A surface that mixes hydrocarbon with charge asks two things of a partner: nonpolar side chains must be covered by something of matching shape, and polar groups must be compensated for the water they lose. The target here, a bacterial nucleoid DNA-binding protein, posed both problems at once. Phenylalanines and aliphatic residues shared its site with arginines, lysines and accessible backbone. The binder was a three-helix miniprotein of 75 residues.

Target sequence: MNRTQLIDAVAERAELSKSHAAKYVNAILGVMADNLCEGDYEIAIPDFGRFSVKHVAERQGVNPATGEKITIEARDKVVFKASDNLSIFSRKHV

Starting binder sequence: SSEEADRRFAEALADAMRRLEDAESKGEQRRAIRRFLRVLARARETATPREREEIDRMTVMLALHEGLLDELDNQ

Predicted complex (target, then binder):
């Protein structure tokens, strides 16, 4: 499921037009992004998983086209961690 | 055999999750997300009702993850 498919599913489930569902999905993503960048840096969904931000430190890299050493700037990375309780990761044969 | 198929089911999902966790650049993360979505779609074909629910929720989370990458690009 991609973003467009998510919007369609929300529209169906909530009985909204696609246009209204898109507004709400986009608003949710904006709030999540703002909170991850400026707020608690974490969004937890019980029994499912958690989004968080990992600070990736500045490091030295190489331009693959030229071989030149470059500085790779520090940045924030969005990380998702799935709950260990999901049965799809531990399927058992019966 | 069914036992081998069950093992491959769980291993494919775990590997896809690991690849996403290990991805560093946004490009790597997008590729890992799209790979994971393909693995989930295949796994859904043989999923139990409970597994299907978990797959569908994971699919939603990956769609949100990709959307967050796009949203952060606009900031």
């Amino acid at each position: 499921m991609n973003r467009t498919q998510l919007i369609d599913a929300v529209a169906e489930r909530a009985e909204l037009s696609k246009s209204h569902a898109a507004k709400y999905v986009n608003a949710i993503l904006g709030v999540m992004a703002d909170n991850l960048c400026e707020g608690d840096y974490e969004i937890a969904i019980p029994d499912f998983g958690r989004f968080s931000v990992k600070h990736v430190a500045e490091r030295q890299g190489v331009n693959p086209a030229t071989g030149e050493k470059i500085t790779i700037e520090a940045r924030d990375k969005v990380v998702f961690k799935a709950s260990d309780n999901l049965s799809i990761f531990s399927r058992k044969h019966v | 055999s069914s036992e081998e198929a069950d093992r491959r089911f769980a291993e494919a999902l775990a590997d896809a999750m690991r690849r996403l966790e290990d991805a560093e650049s946004k490009g790597e993360q997008r590729r890992a997300i799209r790979r994971f979505l393909r693995v989930l779609a295949r796994a859904r074909e043989t999923a139990t009702p409970r597994e299907r629910e978990e797959i569908d929720r994971m699919t939603v989370m990956l769609a949100l993850h990709e959307g967050l990458l796009d949203e952060l690009d606009n900031q």

All structures and binding effects described here were predicted by computation, and none was measured at the bench. Each mutant was made from the working design, meaning the best binder up to that point.

## Mutant 1

The replacements were F36->Y + E54->D + L68->A. Binder F36, in helix 2, grazed target F89. In helix 3, E54 hydrogen-bonded to target S87 and I88, and L68 lay against target L29, M32, A33, L36 and F51. With these changes, the binder was predicted to hold the target less tightly, and they were dropped. No reliable binding geometry emerged. Shortening the acid or trimming the leucine could each have been responsible.

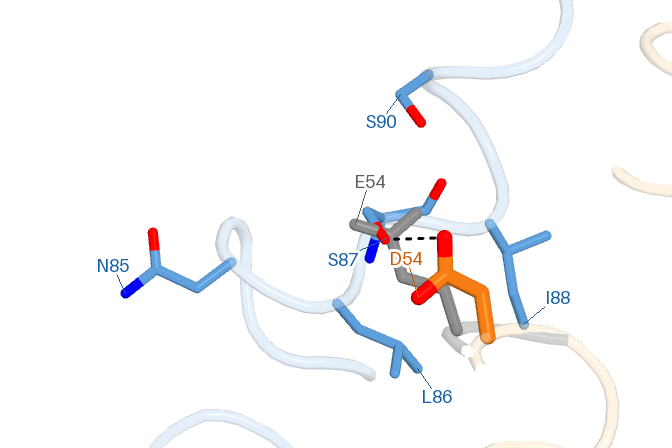
Binder E54->D beside target L86, S87 and I88, with the old side chain in gray, the new one in orange and target residues in blue. Each close-up shows one of several predicted models, with close polar atoms joined by dashes; some don't hold up in repeat predictions, and the text doesn't count them.

## Mutant 2

In A10->F + E54->V + L72->Y, the same glutamate changed along with helix 1 residue A10, which skimmed target I88 through R91, and helix 3 residue L72, which touched target V78. Predicted affinity stood below that of the working design, which was retained. The complex could not be modelled with confidence. Valine cannot form glutamate's side-chain hydrogen bonds, although either new ring might also have interfered.

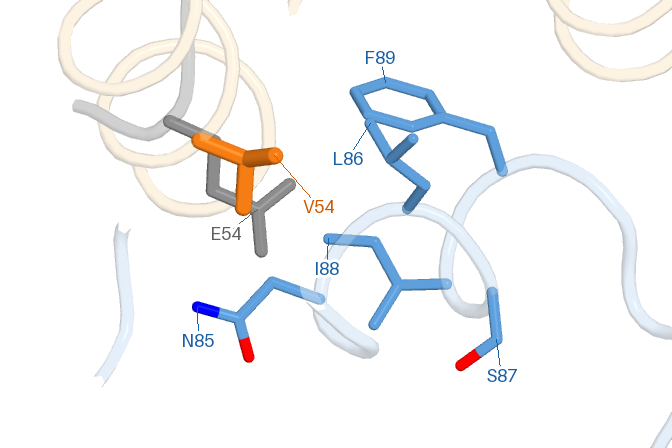
Binder E54->V beside target residues N85 through F89.

## Mutant 3

E21->F + L64->I altered a helix 1 residue that made a backbone hydrogen bond to target K77, and a helix 3 leucine resting on target L6 and L29. Introduced into this binder, the pair was a setback for computed binding and was discarded. The binder's placement became uncertain, leaving no contacts from which to assign a cause.

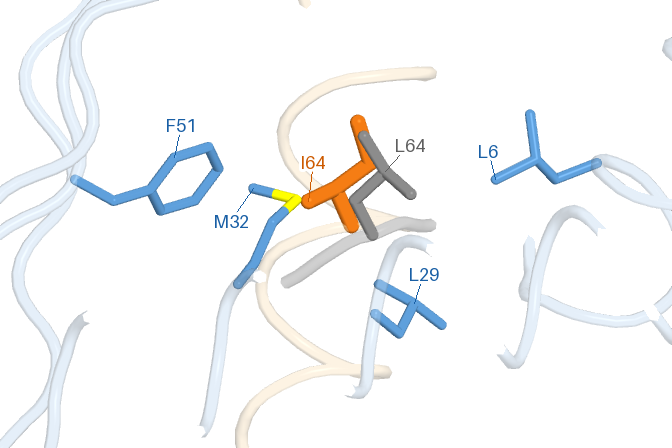
Binder L64->I among target L6, L29, M32 and F51.

## Mutant 4

Next came E3->Q + L13->R + E24->F + L37->K. In helix 1, E3 touched target H93 and L13 covered target I88 and F89. Loop residue E24 bonded through its backbone to target R75, and L37 in helix 2 met target M1. For predicted binding the set was detrimental, and it was not kept. No dependable arrangement was found. Putting arginine's charge against two nonpolar side chains was one plausible cost.

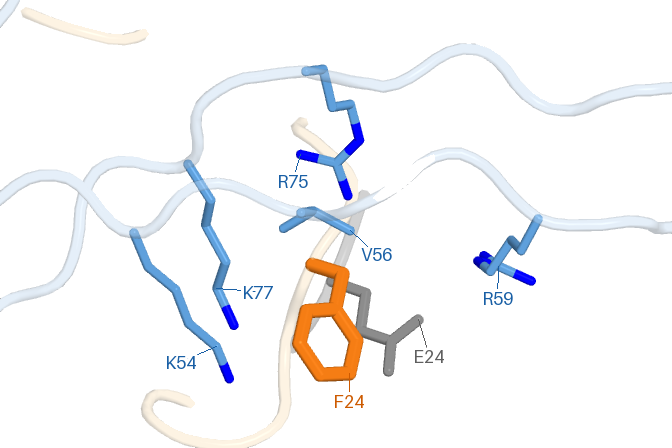
Binder E24->F, overlaid on the earlier design's pose, near target R59, R75 and K77.

## Mutant 5

A10->L enlarged the helix 1 alanine that lightly brushed target I88, F89, S90 and R91. With this replacement alone, the modelled binder appeared to bind less tightly, so alanine stayed. The mutant had no well-defined pose, but the result suggested little room at this position, consistent with the earlier mutant that carried phenylalanine there.

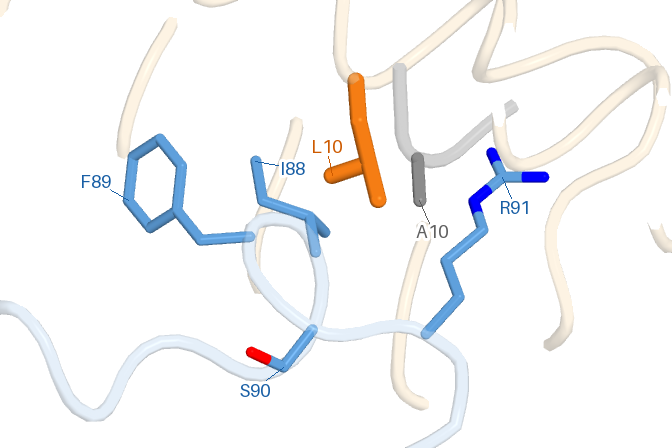
Binder A10->L facing target I88, F89, S90 and R91.

## Mutant 6

M61->I changed a helix 3 residue seated among target I45, F48, F51 and F80. Computed affinity rose above that of the starting binder, and this mutant became the working design. Isoleucine kept the same partners. Elsewhere, binder A10 gained target R91 and binder L64 gained target M32, while binder F9 and T46 lost their contacts. A branched side chain with fewer rotatable bonds probably filled the cluster at a smaller cost in conformational freedom.

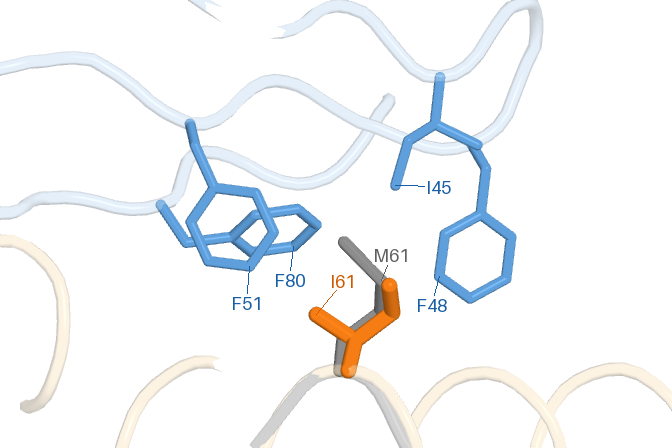
Binder M61->I among target I45, F48, F51 and F80.

## Mutant 7

D6->A + L37->Q + H65->F made a change in each helix. Binder D6 formed a salt bridge with target R91, and binder L37 now only grazed target M1. Binder H65 lay on target F51, V78 and V79, hydrogen-bonding to the V78 backbone. The combination was a predicted improvement and was carried forward.

Binder A6 made no lasting contact, Q37 bonded to the backbone of target M1, and F65 extended its packing to target F80. The backbone of target V78 found a new partner in binder Q29. Better aromatic packing, with that backbone still satisfied, may have outweighed the lost salt bridge, though no replacement was tested alone.

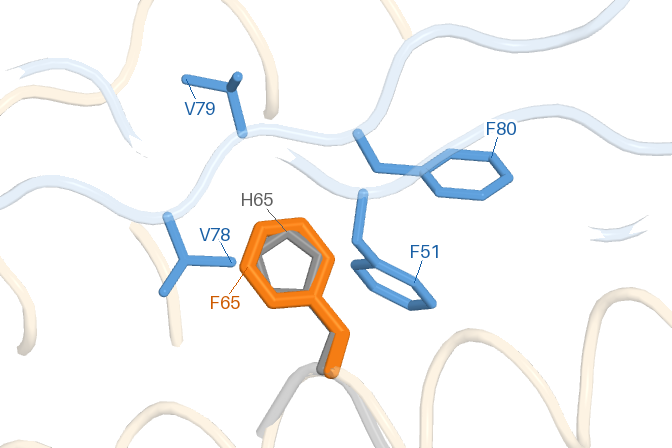
Binder H65->F against target F51, V78, V79 and F80.

## Mutant 8

L69->F replaced a helix 3 leucine that leaned on target V78. As far as modelled binding went, it was detrimental, and leucine remained. The phenylalanine found no steady partner, and neighboring binder L68 exchanged target L36 for L29. The ring presumably did not fit where leucine had, so its added surface went unused.

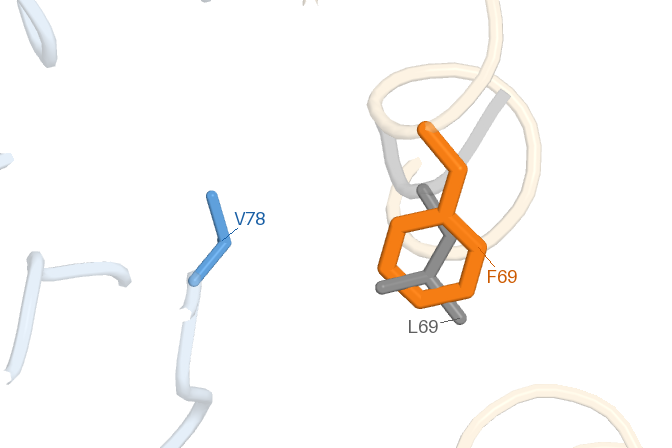
Binder L69->F near target V78.

## Mutant 9

R57->M + L68->I fell within helix 3, where R57 rested on target F48 and L68 on target M32, A33, L36 and F51. With both replacements, the binder was predicted to bind more tightly, and it became the working design. M57 stayed on target F48, while I68 kept its partners and added target V78. An uncharged neighbor may have suited the aromatic ring, or isoleucine's shape its hollow; the two effects were not separated.

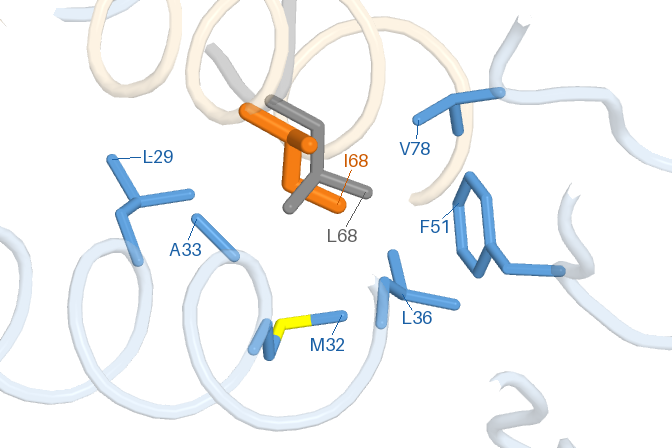
Binder L68->I among target M32, A33, L36, F51 and V78.

## Mutant 10

V39->A trimmed a helix 2 residue with no persistent target contact. Expected affinity stood level with that of the working design, which was left unchanged. Alanine likewise stayed off the interface, which probably explained the indifference, although binder A10 picked up target F89.

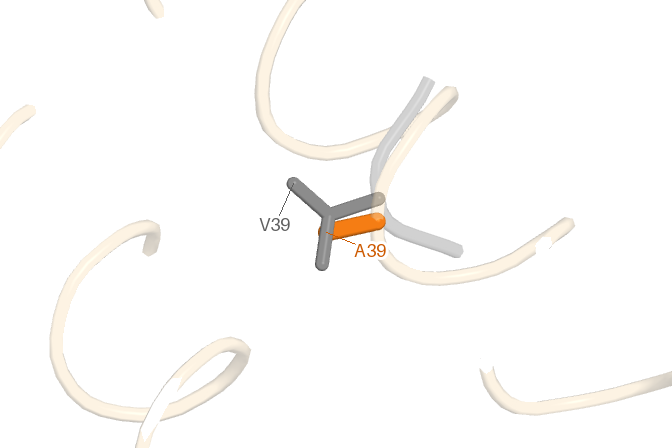
Binder V39->A, with no target residue close enough to be drawn.

## Mutant 11

E24->D shortened the loop residue whose backbone bonded to target R75. In this binder it was a neutral change for predicted binding and was not adopted. Aspartate kept that bond and added salt bridges to target R59 and R75. Ion pairs open to solvent often barely repay the water they displace, which may be why these brought no gain.

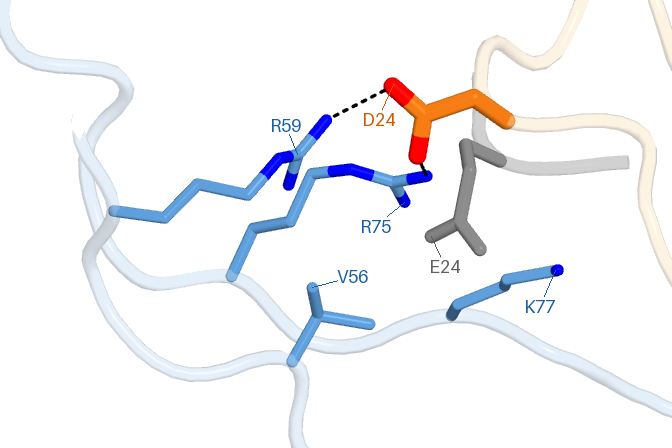
Binder E24->D near target V56, R59, R75 and K77.

## Mutant 12

The replacements were Q37->K + I61->F + I68->V + E71->A. Binder Q37 bonded to target M1, and the two isoleucines occupied the nonpolar patches around target F51. Binder E71, in helix 3, paired with target R3 and touched target L29 and G30. For computed binding the set was severely detrimental, and it was rejected. No trustworthy complex resulted. Crowding at position 61, underfilling at 68 and lost polar links were all possible causes.

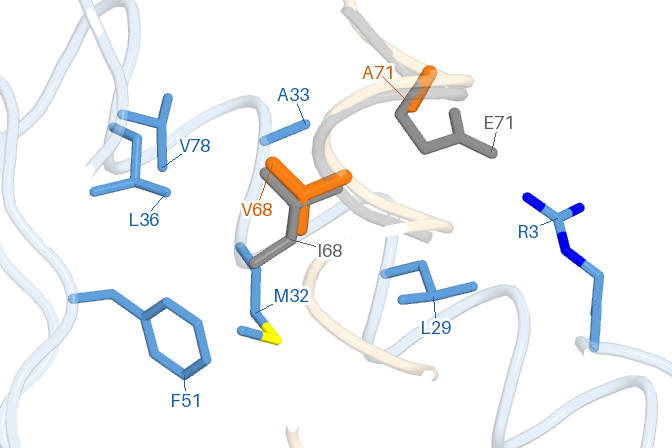
Binder I68->V + E71->A near target R3, L29, M32, L36 and F51.

## Mutant 13

E51->Q removed the charge from a helix 3 residue lying against target I88. With it, the modelled binder appeared to bind about as tightly, and the working design stood. Glutamine made the same contact, suggesting that this packing depended on the shape the two side chains share more than on charge.

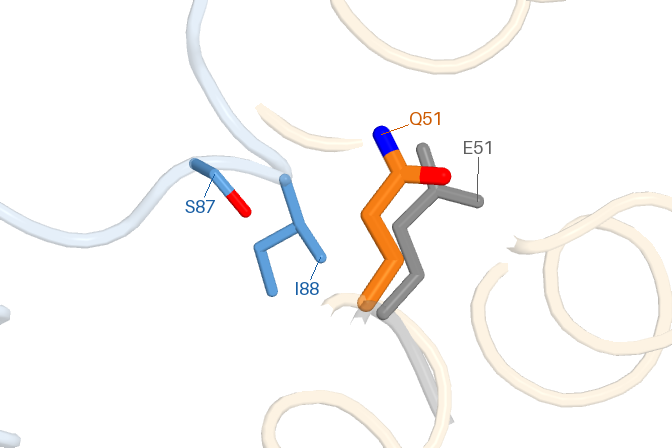
Binder E51->Q beside target S87 and I88.

## Mutant 14

M17->Q + I61->T + I68->L changed a helix 1 methionine that covered target F80 and F89, together with both isoleucines adjoining target F51. Predicted affinity fell below that of the working design, and the mutant was set aside. Q17 bonded to the backbone of target F80, but T61 no longer reached target I45, and L68 lacked target F51 and V78. Thinner nonpolar packing along helix 3 was the likely cost.

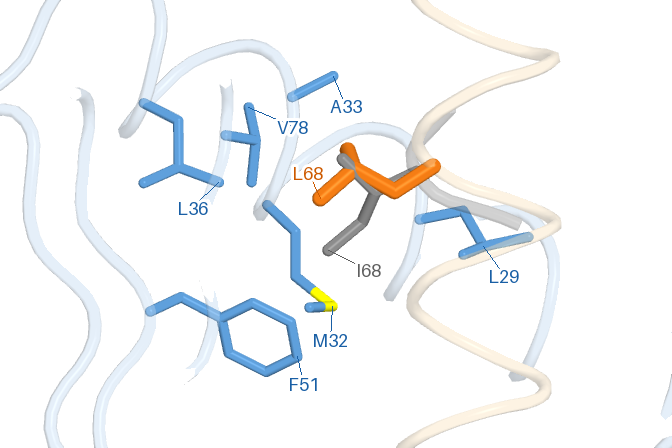
Binder I68->L among target M32, A33, L36, F51 and V78.

## Mutant 15

This mutant combined E11->D + M17->Q + E51->Q + M58->L. In helix 1, E11 had no stable partner and M17 covered target F80 and F89. In helix 3, E51 touched target I88 and M58 touched target F80. Introduced together, the replacements improved predicted binding, and all entered the working design.

D11 formed a salt bridge with target R91, and Q17 bonded to the backbones of target F80 and A82 while lying along K81. Binder L58 spanned target F80 and L86, and Q51 stayed on target I88, although binder I68 lost target V78. Since E51->Q alone had been neutral, the gain probably arose among the other three. The result also showed that glutamine could be accommodated at position 17, pointing toward helix 3 as the source of the preceding loss.

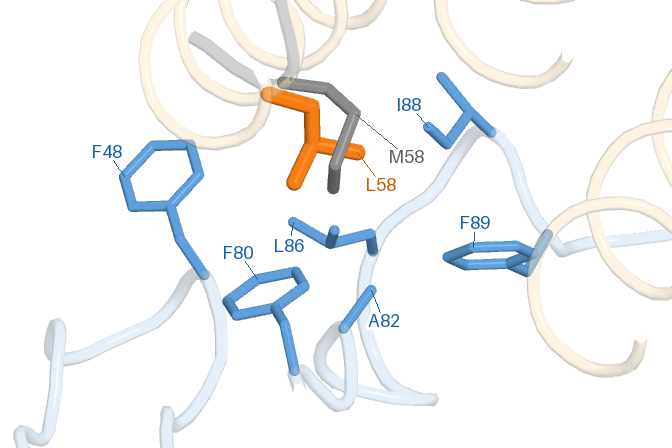
Binder M58->L among target F48, F80, L86 and F89.

## Mutant 16

L20->V + A23->I + E24->R + F36->L altered the binder's first loop and its flanking helices. A23 and E24 made backbone hydrogen bonds to target K77 and R75, respectively, while L20 and F36 brushed target F80 and F89. As far as predicted binding went, the set was strongly detrimental and was abandoned. The binder could not be placed reliably. Arginine may have been repelled by this basic stretch of the target, or the other changes may have distorted the loop.

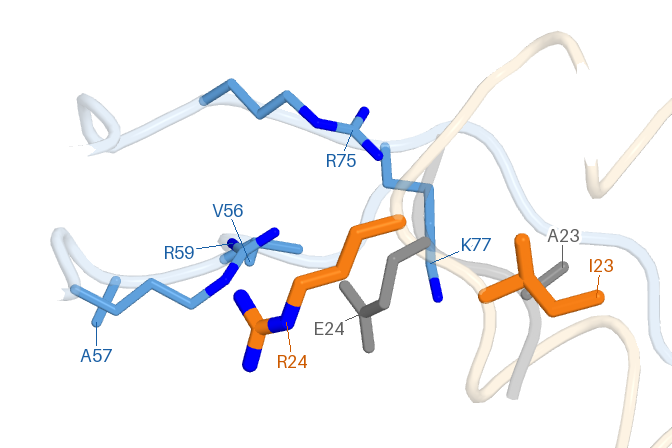
Binder E24->R + A23->I, overlaid on the earlier design's pose, near target R59, R75 and K77.

## Mutant 17

E54->L replaced the helix 3 glutamate that lay on target L86, S87 and I88, hydrogen-bonding to the S87 side chain and the backbones of S87 and I88. With leucine there, the binder was expected to bind far less tightly, so glutamate was kept. L54 touched only target I88, and helix 1 lost contacts with target F89, R91 and H93. The carboxylate apparently anchored this end of the interface. The earlier losses with aspartate and valine, though mixed with other replacements, fitted a need for both reach and hydrogen-bond acceptors.

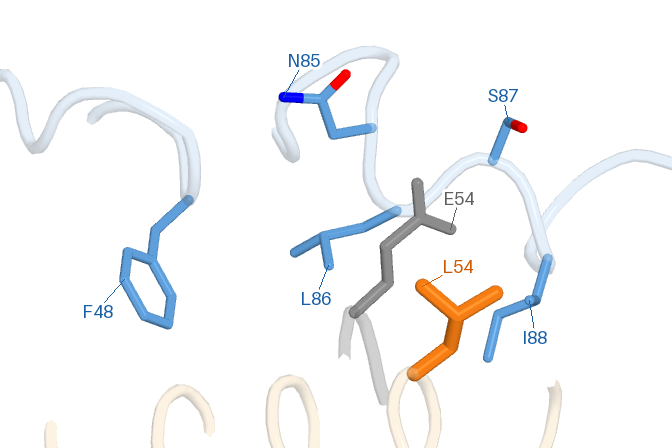
Binder E54->L beside target F48, L86, S87 and I88.

## Mutant 18

Q29->W + I68->F introduced two rings. Binder Q29, in helix 2, lay along target K77 and bonded to the V78 backbone, and I68 met target M32, A33, L36 and F51. Computed affinity stood far below that of the working design, which was retained. W29 made no steady contact, F68 traded target F51 for V78, and binder Q37 released target M1. The lost backbone bonds and the added bulk may both have contributed.

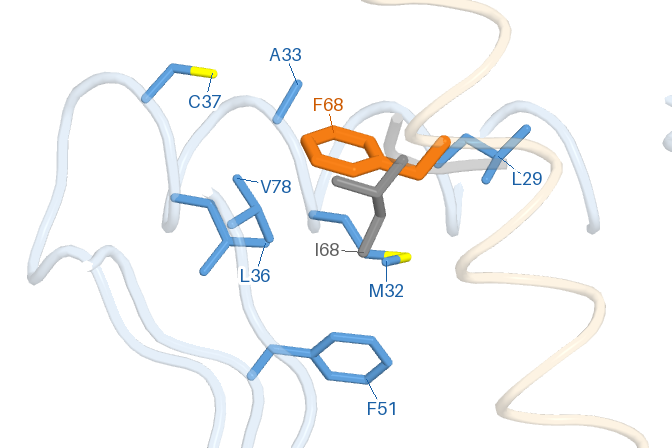
Binder I68->F among target M32, A33, L36, F51 and V78.

## Mutant 19

D11->S + L64->K changed the aspartate paired with target R91 and the leucine resting on target L6 and L29. Introduced into this binder, the pair was a major setback for predicted binding and was not kept. No convincing pose was obtained. Burying lysine against leucines would be costly, but that effect could not be separated from removal of the salt bridge.

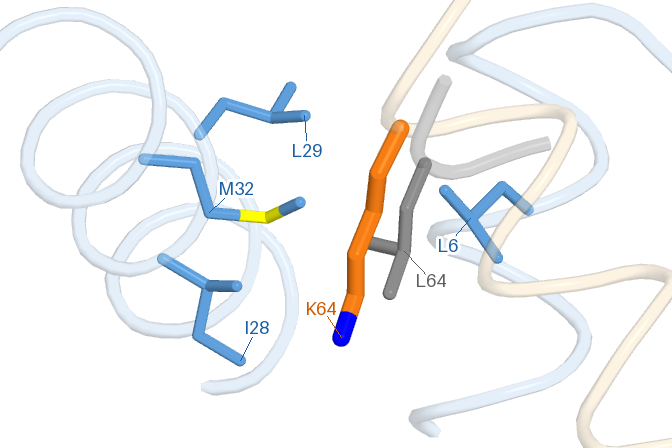
Binder L64->K among target L6, I28, L29 and M32.

## What the site favored

The best design overall was mutant 15, which carried D6->A + E11->D + M17->Q + L37->Q + E51->Q + R57->M + M58->L + M61->I + H65->F + L68->I. It was predicted to bind far better than the starting binder, and its interface was modelled with confidence.

Final binder sequence: SSEEAARRFADALADAQRRLEDAESKGEQRRAIRRFQRVLARARETATPRQREEIDMLTVILALFEGILDELDNQ

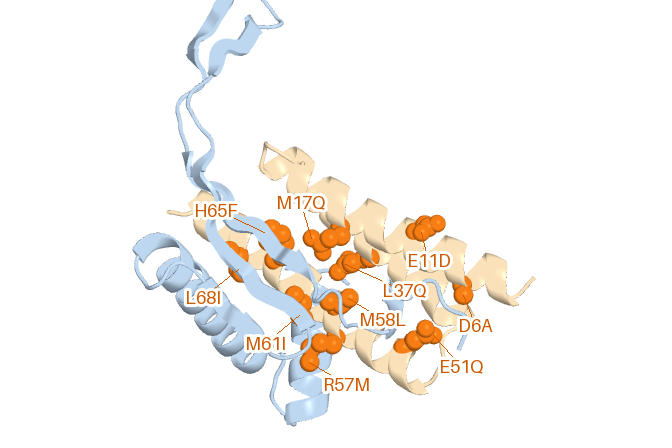
The whole final complex, with the target in pale blue, the binder in pale orange and side chains that differ from the start as orange spheres.

The predictions favored a closely fitted nonpolar face on binder helix 3. Isoleucine at 61 suited target I45, F48, F51 and F80, and was the only improvement shown in isolation. The best combinations placed around it methionine at 57 on target F48, leucine at 58 on target F80 and L86, and leucine at 64 on target L6 and L29. Phenylalanine at 65 covered the target strand from V78 to F80, and isoleucine at 68 met target M32, A33, L36 and F51.

Around this face, the predictions favored polar groups that engaged the target's backbone, most clearly glutamate at 54 against target S87 and I88. Glutamines at 17, 29 and 37 made similar links. Acids at 11 and 71 paired with target arginines, although extra salt bridges at 24 added no predicted affinity.

The predictions disfavored enlarging binder A10, putting phenylalanine at 69 and, especially, replacing E54 with a hydrocarbon side chain. Less certainly, because the replacements came in groups, they argued against positive charge at 13, 24 or 64, large rings at 29, 61 or 68, and smaller side chains at 61 or 68.